# A minibinder against ferrous iron transport protein A

The starting design is an 89-residue minibinder that lays one of its strands alongside a strand of ferrous iron transport protein A from Cytophagales. All structures and outcomes here are model predictions, not experimental results.

Target sequence: MATLASLKEKRSARILSFQDDRIASKLLSMGILPGSMIQVVRKLPGRGAIYLKANGYGIALRNHEAASVLLEEQS

Starting binder: GWREIEVVVNGEKYVVVYNPNDASDFEVQPEKEPDFPLAAVREEGKSLKVFLDLNGKEYVFTVPKSLLKKSEDEVKKELEKIMKEALSQ

Predicted structure:
Amino acid sequence: MATLASLKEKRSARILSFQDDRIASKLLSMGILPGSMIQVVRKLPGRGAIYLKANGYGIALRNHEAASVLLEEQS
Amino acid sequence: GWREIEVVVNGEKYVVVYNPNDASDFEVQPEKEPDFPLAAVREEGKSLKVFLDLNGKEYVFTVPKSLLKKSEDEVKKELEKIMKEALSQ
């Protein structure tokens, strides 16, 4: 299963589902749901985080938080 | 392009990463891991609206895009002022 944590910089994918209710609640409050497009803008390896854009927001997530966001498969 | 600065507000360190040539590439996060997602940023005209979650409370503050064109020292100083005011709520 591909996760947001494994998506490469400057790539986009559709969200399949959320495995962490706290992350799901936060993203849903910003209009980011299963089926939404999400893009990894940069990875911040020194801080274990990634910066992403979705629905007009720039959002920083820790790697383990991003790992709870499942993505539709890419080819 | 990208600049990374450290700001200190009320004894807590935050890392701010931004691009003077593209204000939409702005992020802020506490150096220490928070309870859940740290920050979201939305462009609003000449400003950035920043939503920062700390310890279960959401703080909202506005950063002028023009500020990001200034020197790193000036950006650090003004961001510390803006954030200190916002976090005092």

On the binder's strand 4, A39 and V41 make backbone hydrogen bonds with the target's A60 and G58, while R42 reaches the backbone of target N55. Binder S24 and F26 hydrogen-bond to target Y51, and binder F36 and P37 rest against the helix carrying target R22, I23 and K26. Salt bridges join binder E4 to target R47, binder D25 to target K53, and binder D53 and E58 to target K26.

Each step edits the binder and is judged against the current lead, the best design so far.

## Strand 3 and its neighbours

Step 1 makes D25→E, and predicted binding is about the same. The longer acid in this loop gives up the salt bridge to target K53 and leans on target V41 instead. That particular bridge seems replaceable, and the starting design remains the current lead.

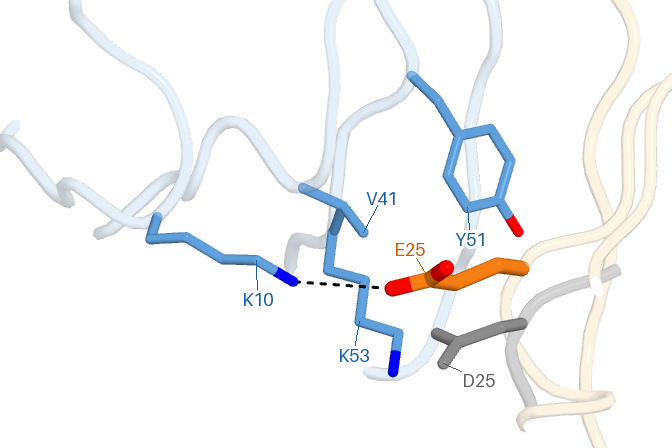
D25→E near target V41, Y51 and K53, with the old side chain in gray, the new one in orange and target residues in blue. Throughout, dashed lines are the polar contacts of just the one model drawn; a bond that most other predictions lack is treated as absent in the text.

Step 2, Q29→L/P30→N/L38→F, is predicted to bind better. On strand 3, Q29 and P30 only graze the target, whereas L29 lies against target R47 and N30 makes a backbone hydrogen bond to target R62. Leucine suits the aliphatic stem of an arginine, and replacing proline frees a backbone NH. On strand 4, F38 finds no consistent contact in this model, and the bond from binder A39 to target A60 drops out. The gain cannot be assigned to one edit, and all three enter the current lead.

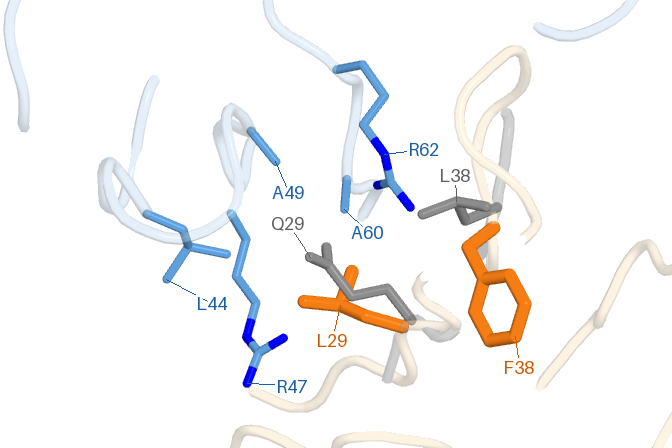
Q29→L and L38→F near target L44, R47, A49, A60 and R62.

## Strand 4 along the target's sheet

With R42→N in step 3, the design is predicted to bind far worse. The arginine bonds to the backbone of target N55 and lies against target Y57; with asparagine, the binder cannot be placed reliably. The shorter side chain probably lacks the reach to do both jobs, and R42 stays.

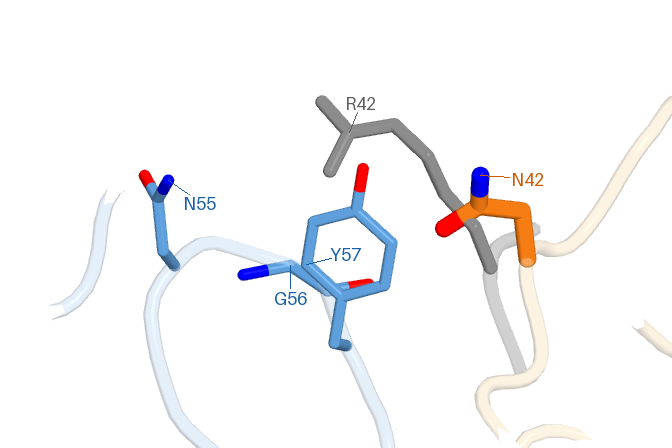
R42→N beside target N55, G56 and Y57.

Step 4 tries A39→L/V41→L, which is predicted to bind worse. L41 keeps its backbone bond to target G58 and L39 regains the one to target A60, but binder F26 loses its bond to target Y51. The strands still pair, so the extra bulk may be disturbing the neighbouring strand. Neither edit is kept.

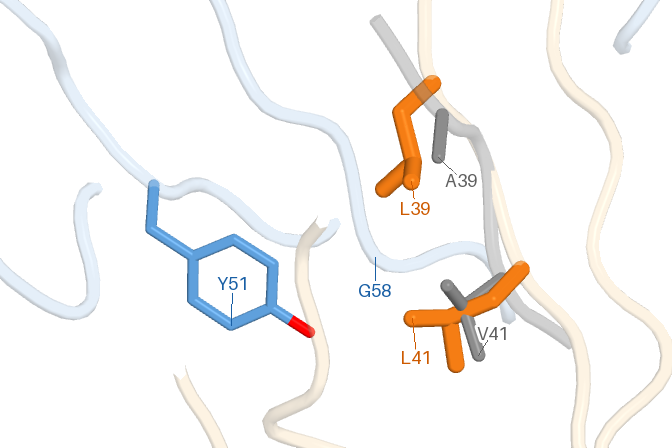
A39→L/V41→L with target Y51 and G58.

A39→S/V41→L, in step 5, is also predicted to bind worse and is dropped. Both backbone bonds form, and L41 adds side-chain contact with target Y51 and G58, so the contacts do not explain the decline. Suspicion falls on the leucine common to both steps, since valine is the better strand former, but it has not been tested alone.

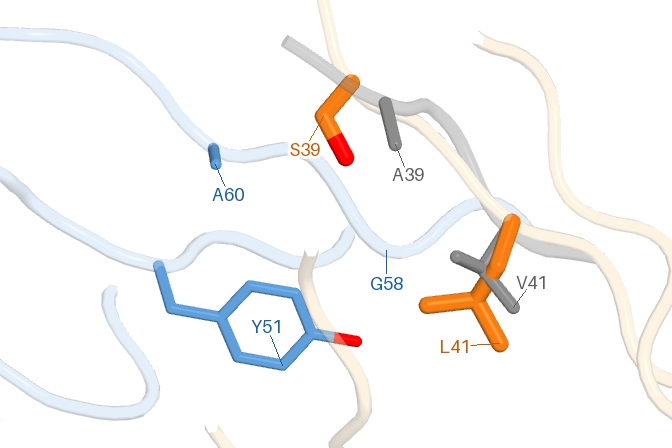
A39→S/V41→L with target Y51, G58 and A60.

## The loop near target R62 and the patch around target R47

Step 6 introduces P34→M, with little change in predicted binding. The loop proline only brushes target R62, and methionine finds no lasting partner. Elsewhere, binder V17 meets target L44 and binder E27 meets target I59, to no evident benefit. The current lead stands.

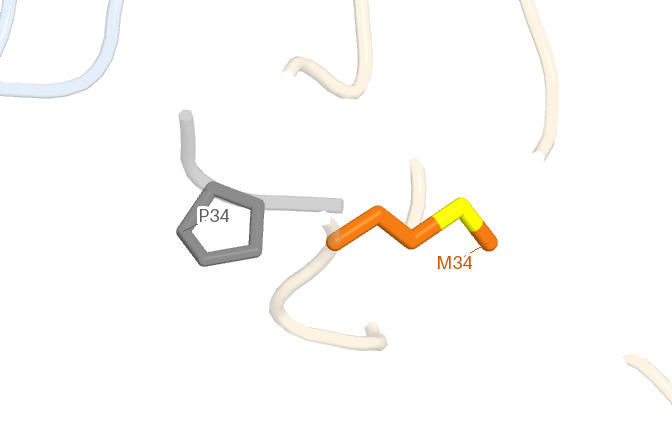
P34→M, with the old binder laid onto the new pose and no target residue near enough to draw.

The combination E33→Y/D35→S/E43→I in step 7 is predicted to bind worse. In the loop, Y33 skims target R62 much as the glutamate does, and S35 comes only faintly into range of target R62 and E65. On strand 4, position 43 loses its slight touch on target G56. Removing these acids may weaken attraction to a target face rich in arginine and lysine, even though binder A39 recovers its bond to target A60. The edits are discarded.

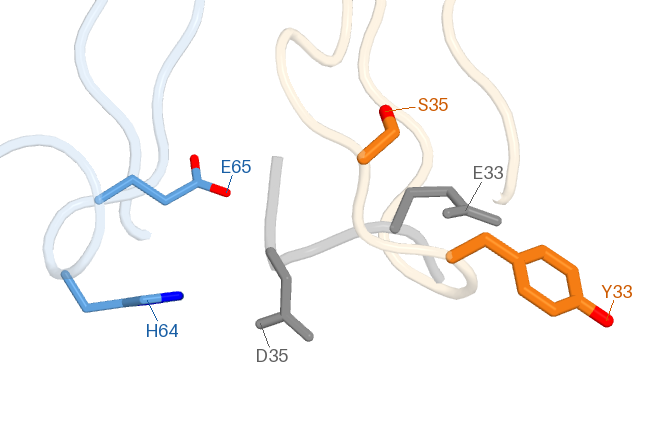
E33→Y and D35→S near target H64 and E65.

For V15→I in step 8, predicted binding is essentially unchanged. Either branched side chain on strand 2 rests against target R47, so the added carbon seems to have little to do. Valine is retained.

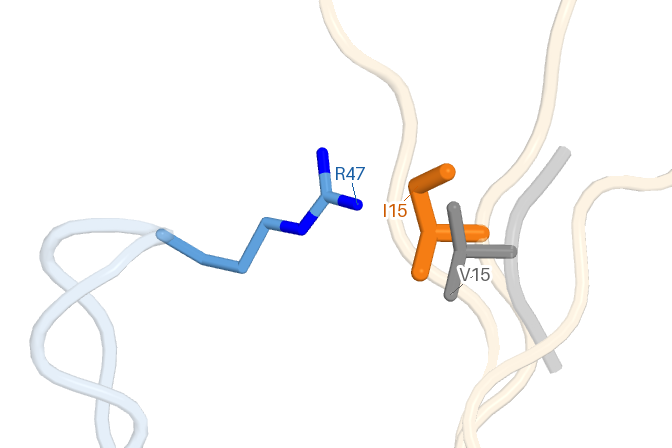
V15→I beside target R47.

Step 9 pairs E4→Q/E33→V, and the result is predicted to bind worse. On strand 1, neutral Q4 loses the salt bridge to target R47 and hardly reaches it. V33 gains a backbone bond to target R62, while binder E27 slips off target A60. The missing charge pair is a plausible cause, though the edits are not separated. Both are set aside.

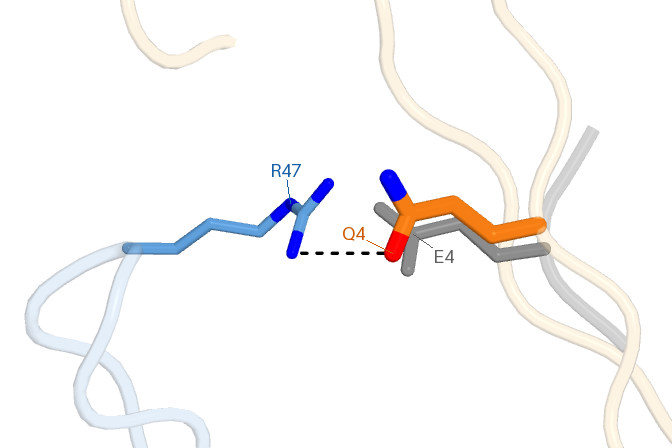
E4→Q beside target R47.

In step 10, E4→F/E58→A is predicted to bind far worse, and no trustworthy arrangement of the complex emerges. Phenylalanine cannot form the salt bridge to target R47. Binder E58, on strand 6, has no steady partner in the current lead, but removing it takes away further negative charge. Both acids stay.

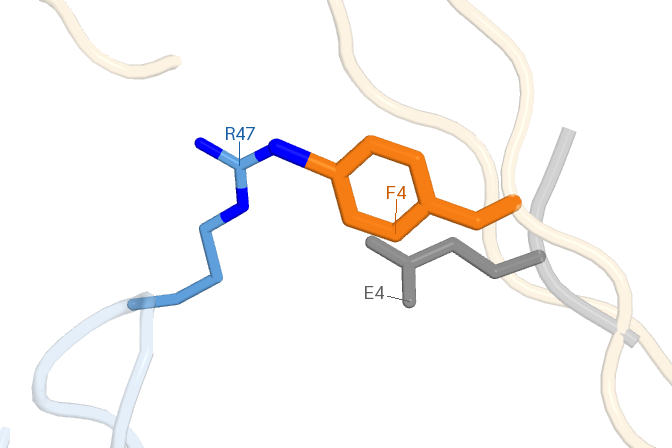
E4→F with target R47.

## The surface around target M30

Step 11 makes the single edit A40→V and is predicted to bind worse. The alanine on strand 4 sits lightly over target M30, Y57, G58 and I59, whereas valine presses on M30 and Y57. More hydrophobic contact does not help here, perhaps because a branched side chain crowds the paired strands. The current lead keeps alanine.

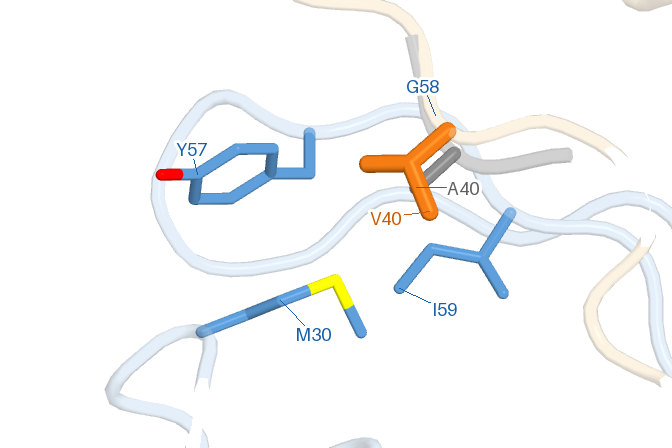
A40→V among target M30, Y57, G58 and I59.

A40→M/V41→L/D53→E follows in step 12 and is predicted to bind far worse. The pose is too uncertain to read new contacts from. The edits enlarge position 40, repeat the leucine opposite target G58, and lengthen the strand 5 acid that pairs with target K26. Crowding along strand 4 would fit the earlier steps, but blame cannot be apportioned, and none is adopted.

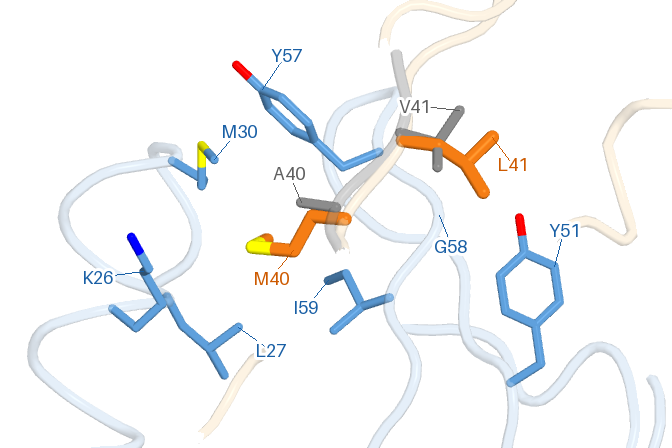
A40→M and V41→L near target K26, M30, Y51, Y57, G58 and I59.

## Around target Y51 and A60

Step 13, E27→M/D35→E, is predicted to bind better and becomes the current lead. On strand 3, E27 lies against target Y51 and A60; M27 keeps the Y51 contact without bringing a charge onto this largely nonpolar surface. Binder L29 now meets target A49, and binder A39 again bonds to target A60. Neither acid at loop position 35 holds a target contact, so methionine is the likelier contributor, though that is an inference.

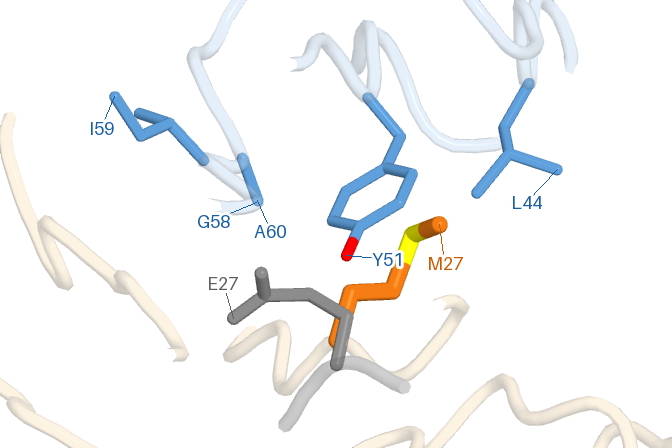
E27→M among target L44, Y51, G58, I59 and A60.

With P37→S in step 14, the design is predicted to bind better. At the start of strand 4, proline just grazes target R62 and serine just grazes target E65. The larger change is next door, where binder F36 settles against target I23 and K26 and binder E33 against target R62. Releasing the proline's backbone constraint probably lets the loop seat itself. S37 is carried forward.

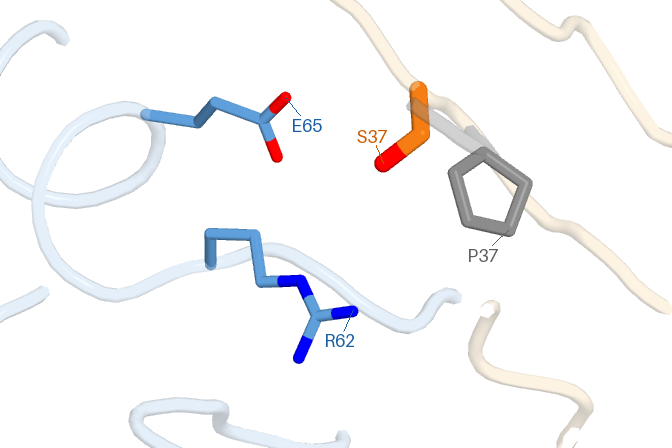
P37→S near target R62 and E65.

Step 15 combines V17→I/A39→S, which is predicted to bind better and takes over as the current lead. On strand 2, I17 turns a marginal approach to target L44 into hydrophobic contact, while S39 preserves the backbone bond to target A60. Binder S37 gains a backbone bond to target E65, binder V41 closes on target G58, and binder F51 reaches target M30, although binder E31 loses a salt bridge to target R47. Neither edit is isolated, but serine is evidently acceptable at 39, which adds to the suspicion of L41 in step 5.

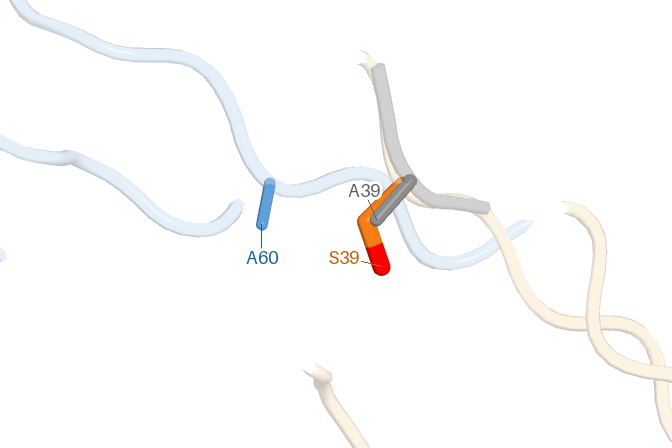
A39→S beside target A60.

## The flanks at target R47, K53 and K26

The step 16 design, E4→L/S24→N, is predicted to bind worse and is not kept. L4 forfeits the salt bridge to target R47. In the loop, N24 retains serine's backbone bond to target Y51 but not its hydrogen bond to target K53, and binder R42 lets go of target N55. Every replacement of E4 so far has fared badly, although always alongside another edit.

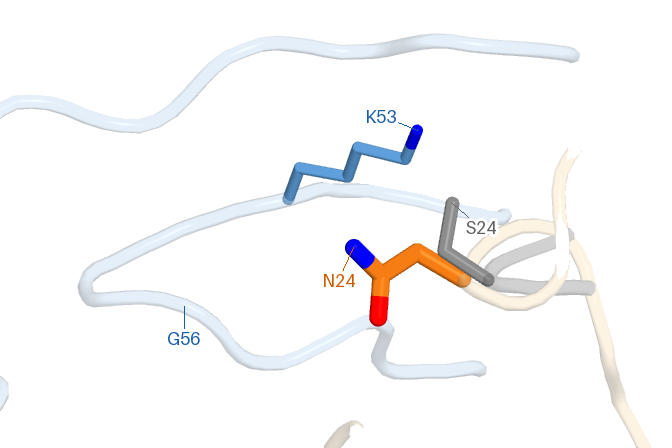
S24→N near target K53 and G56.

Step 17 tries F36→Y/E58→P, and predicted binding stays about level. Y36 still covers target R22 and K26 but loses target I23. Proline removes the salt bridge that binder E58 now makes with target K26. Other contacts shuffle, with binder E31 regaining target R47 and binder F51 leaving target M30. The E58 bridge looks dispensable in this setting, but the current lead is unchanged.

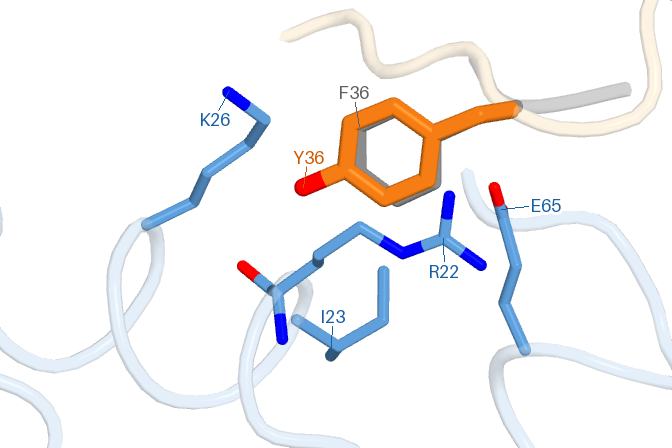
F36→Y against target R22, I23 and K26.

L29→F/F38→R, in step 18, is predicted to bind far worse. In the current lead, F38 has come to nestle among target K26, L27, M30, I59 and L61. Arginine abandons that mostly hydrophobic pocket, pairing with target E65 but sitting close to the like charge of target R22. F29 shifts from target R47 to R62, and binder N30 and E33 lose their hold on target R62 and H64. The emptied pocket is a likely cause, though F29 may share the blame. Both edits are rejected.

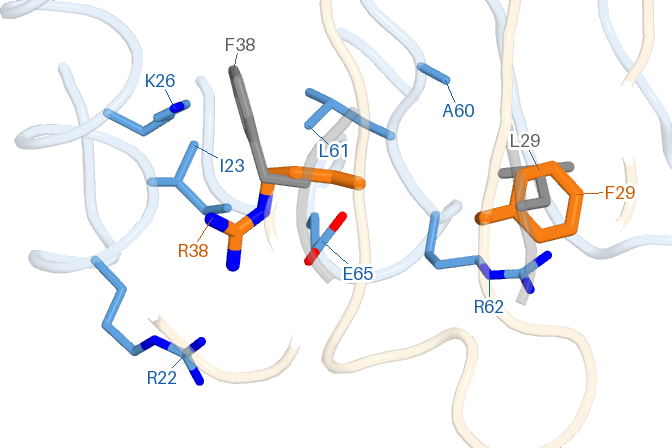
L29→F/F38→R near target R22, I23, K26, L61, R62 and E65.

Step 19 makes L29→S alone, and it is predicted to bind worse. Serine loses leucine's contact with target R47 and finds no other. Links from binder D22, E33 and S37 to target K53, H64 and E65 also disappear, suggesting that the leucine helps steady the wider interface. L29 remains.

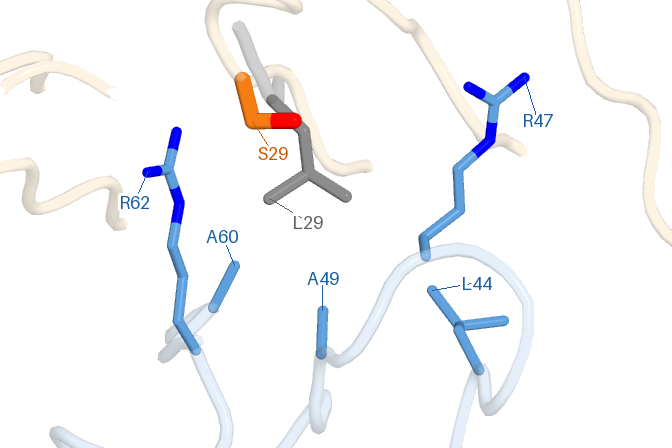
L29→S near target L44, R47, A49, A60 and R62.

## What the target wants

The best design is the current lead from step 15, carrying V17→I/E27→M/Q29→L/P30→N/D35→E/P37→S/L38→F/A39→S. It is predicted to bind far better than the starting design, and its modelled interface is confident.

Final binder: GWREIEVVVNGEKYVVIYNPNDASDFMVLNEKEPEFSFSAVREEGKSLKVFLDLNGKEYVFTVPKSLLKKSEDEVKKELEKIMKEALSQ

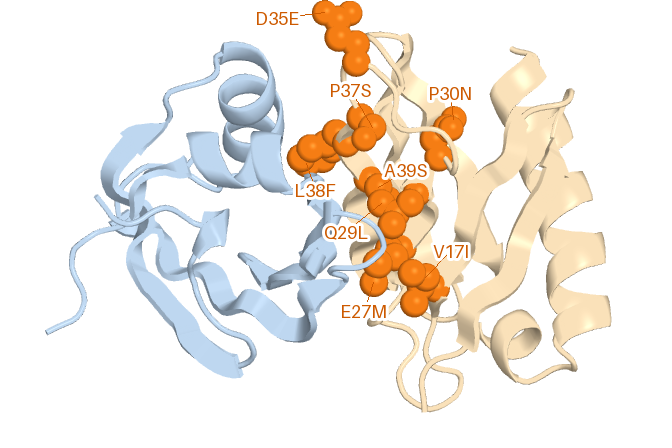
The whole final complex, with the target in pale blue, the binder in pale orange and side chains that differ from the start as orange spheres.

The predictions favor a binder strand paired with target G58 and A60, with compact side chains along it: serine or alanine at binder position 39, alanine at 40 and valine at 41. At one end, binder R42 reaches target N55 and Y57. At the other, the models prefer serine to proline at 37, and place F38 in the pocket of target L27, M30, I59 and L61, with an aromatic residue at 36 against the helix.

Beside that strand, the favored design has nonpolar binder residues I17 and M27 at target L44 and Y51, and L29 at the stem of target R47, with N30 bonding to target R62 through the backbone. Binder acids face the basic rim, with E4 at target R47 and D53 at target K26, while S24 bonds to target Y51 and K53.

The predictions argue most directly against shortening binder R42, enlarging A40 or swapping L29 for a small polar residue. On evidence from combined edits, they also discourage leucine at 41, a positive charge at 38 and loss of the acid at 4.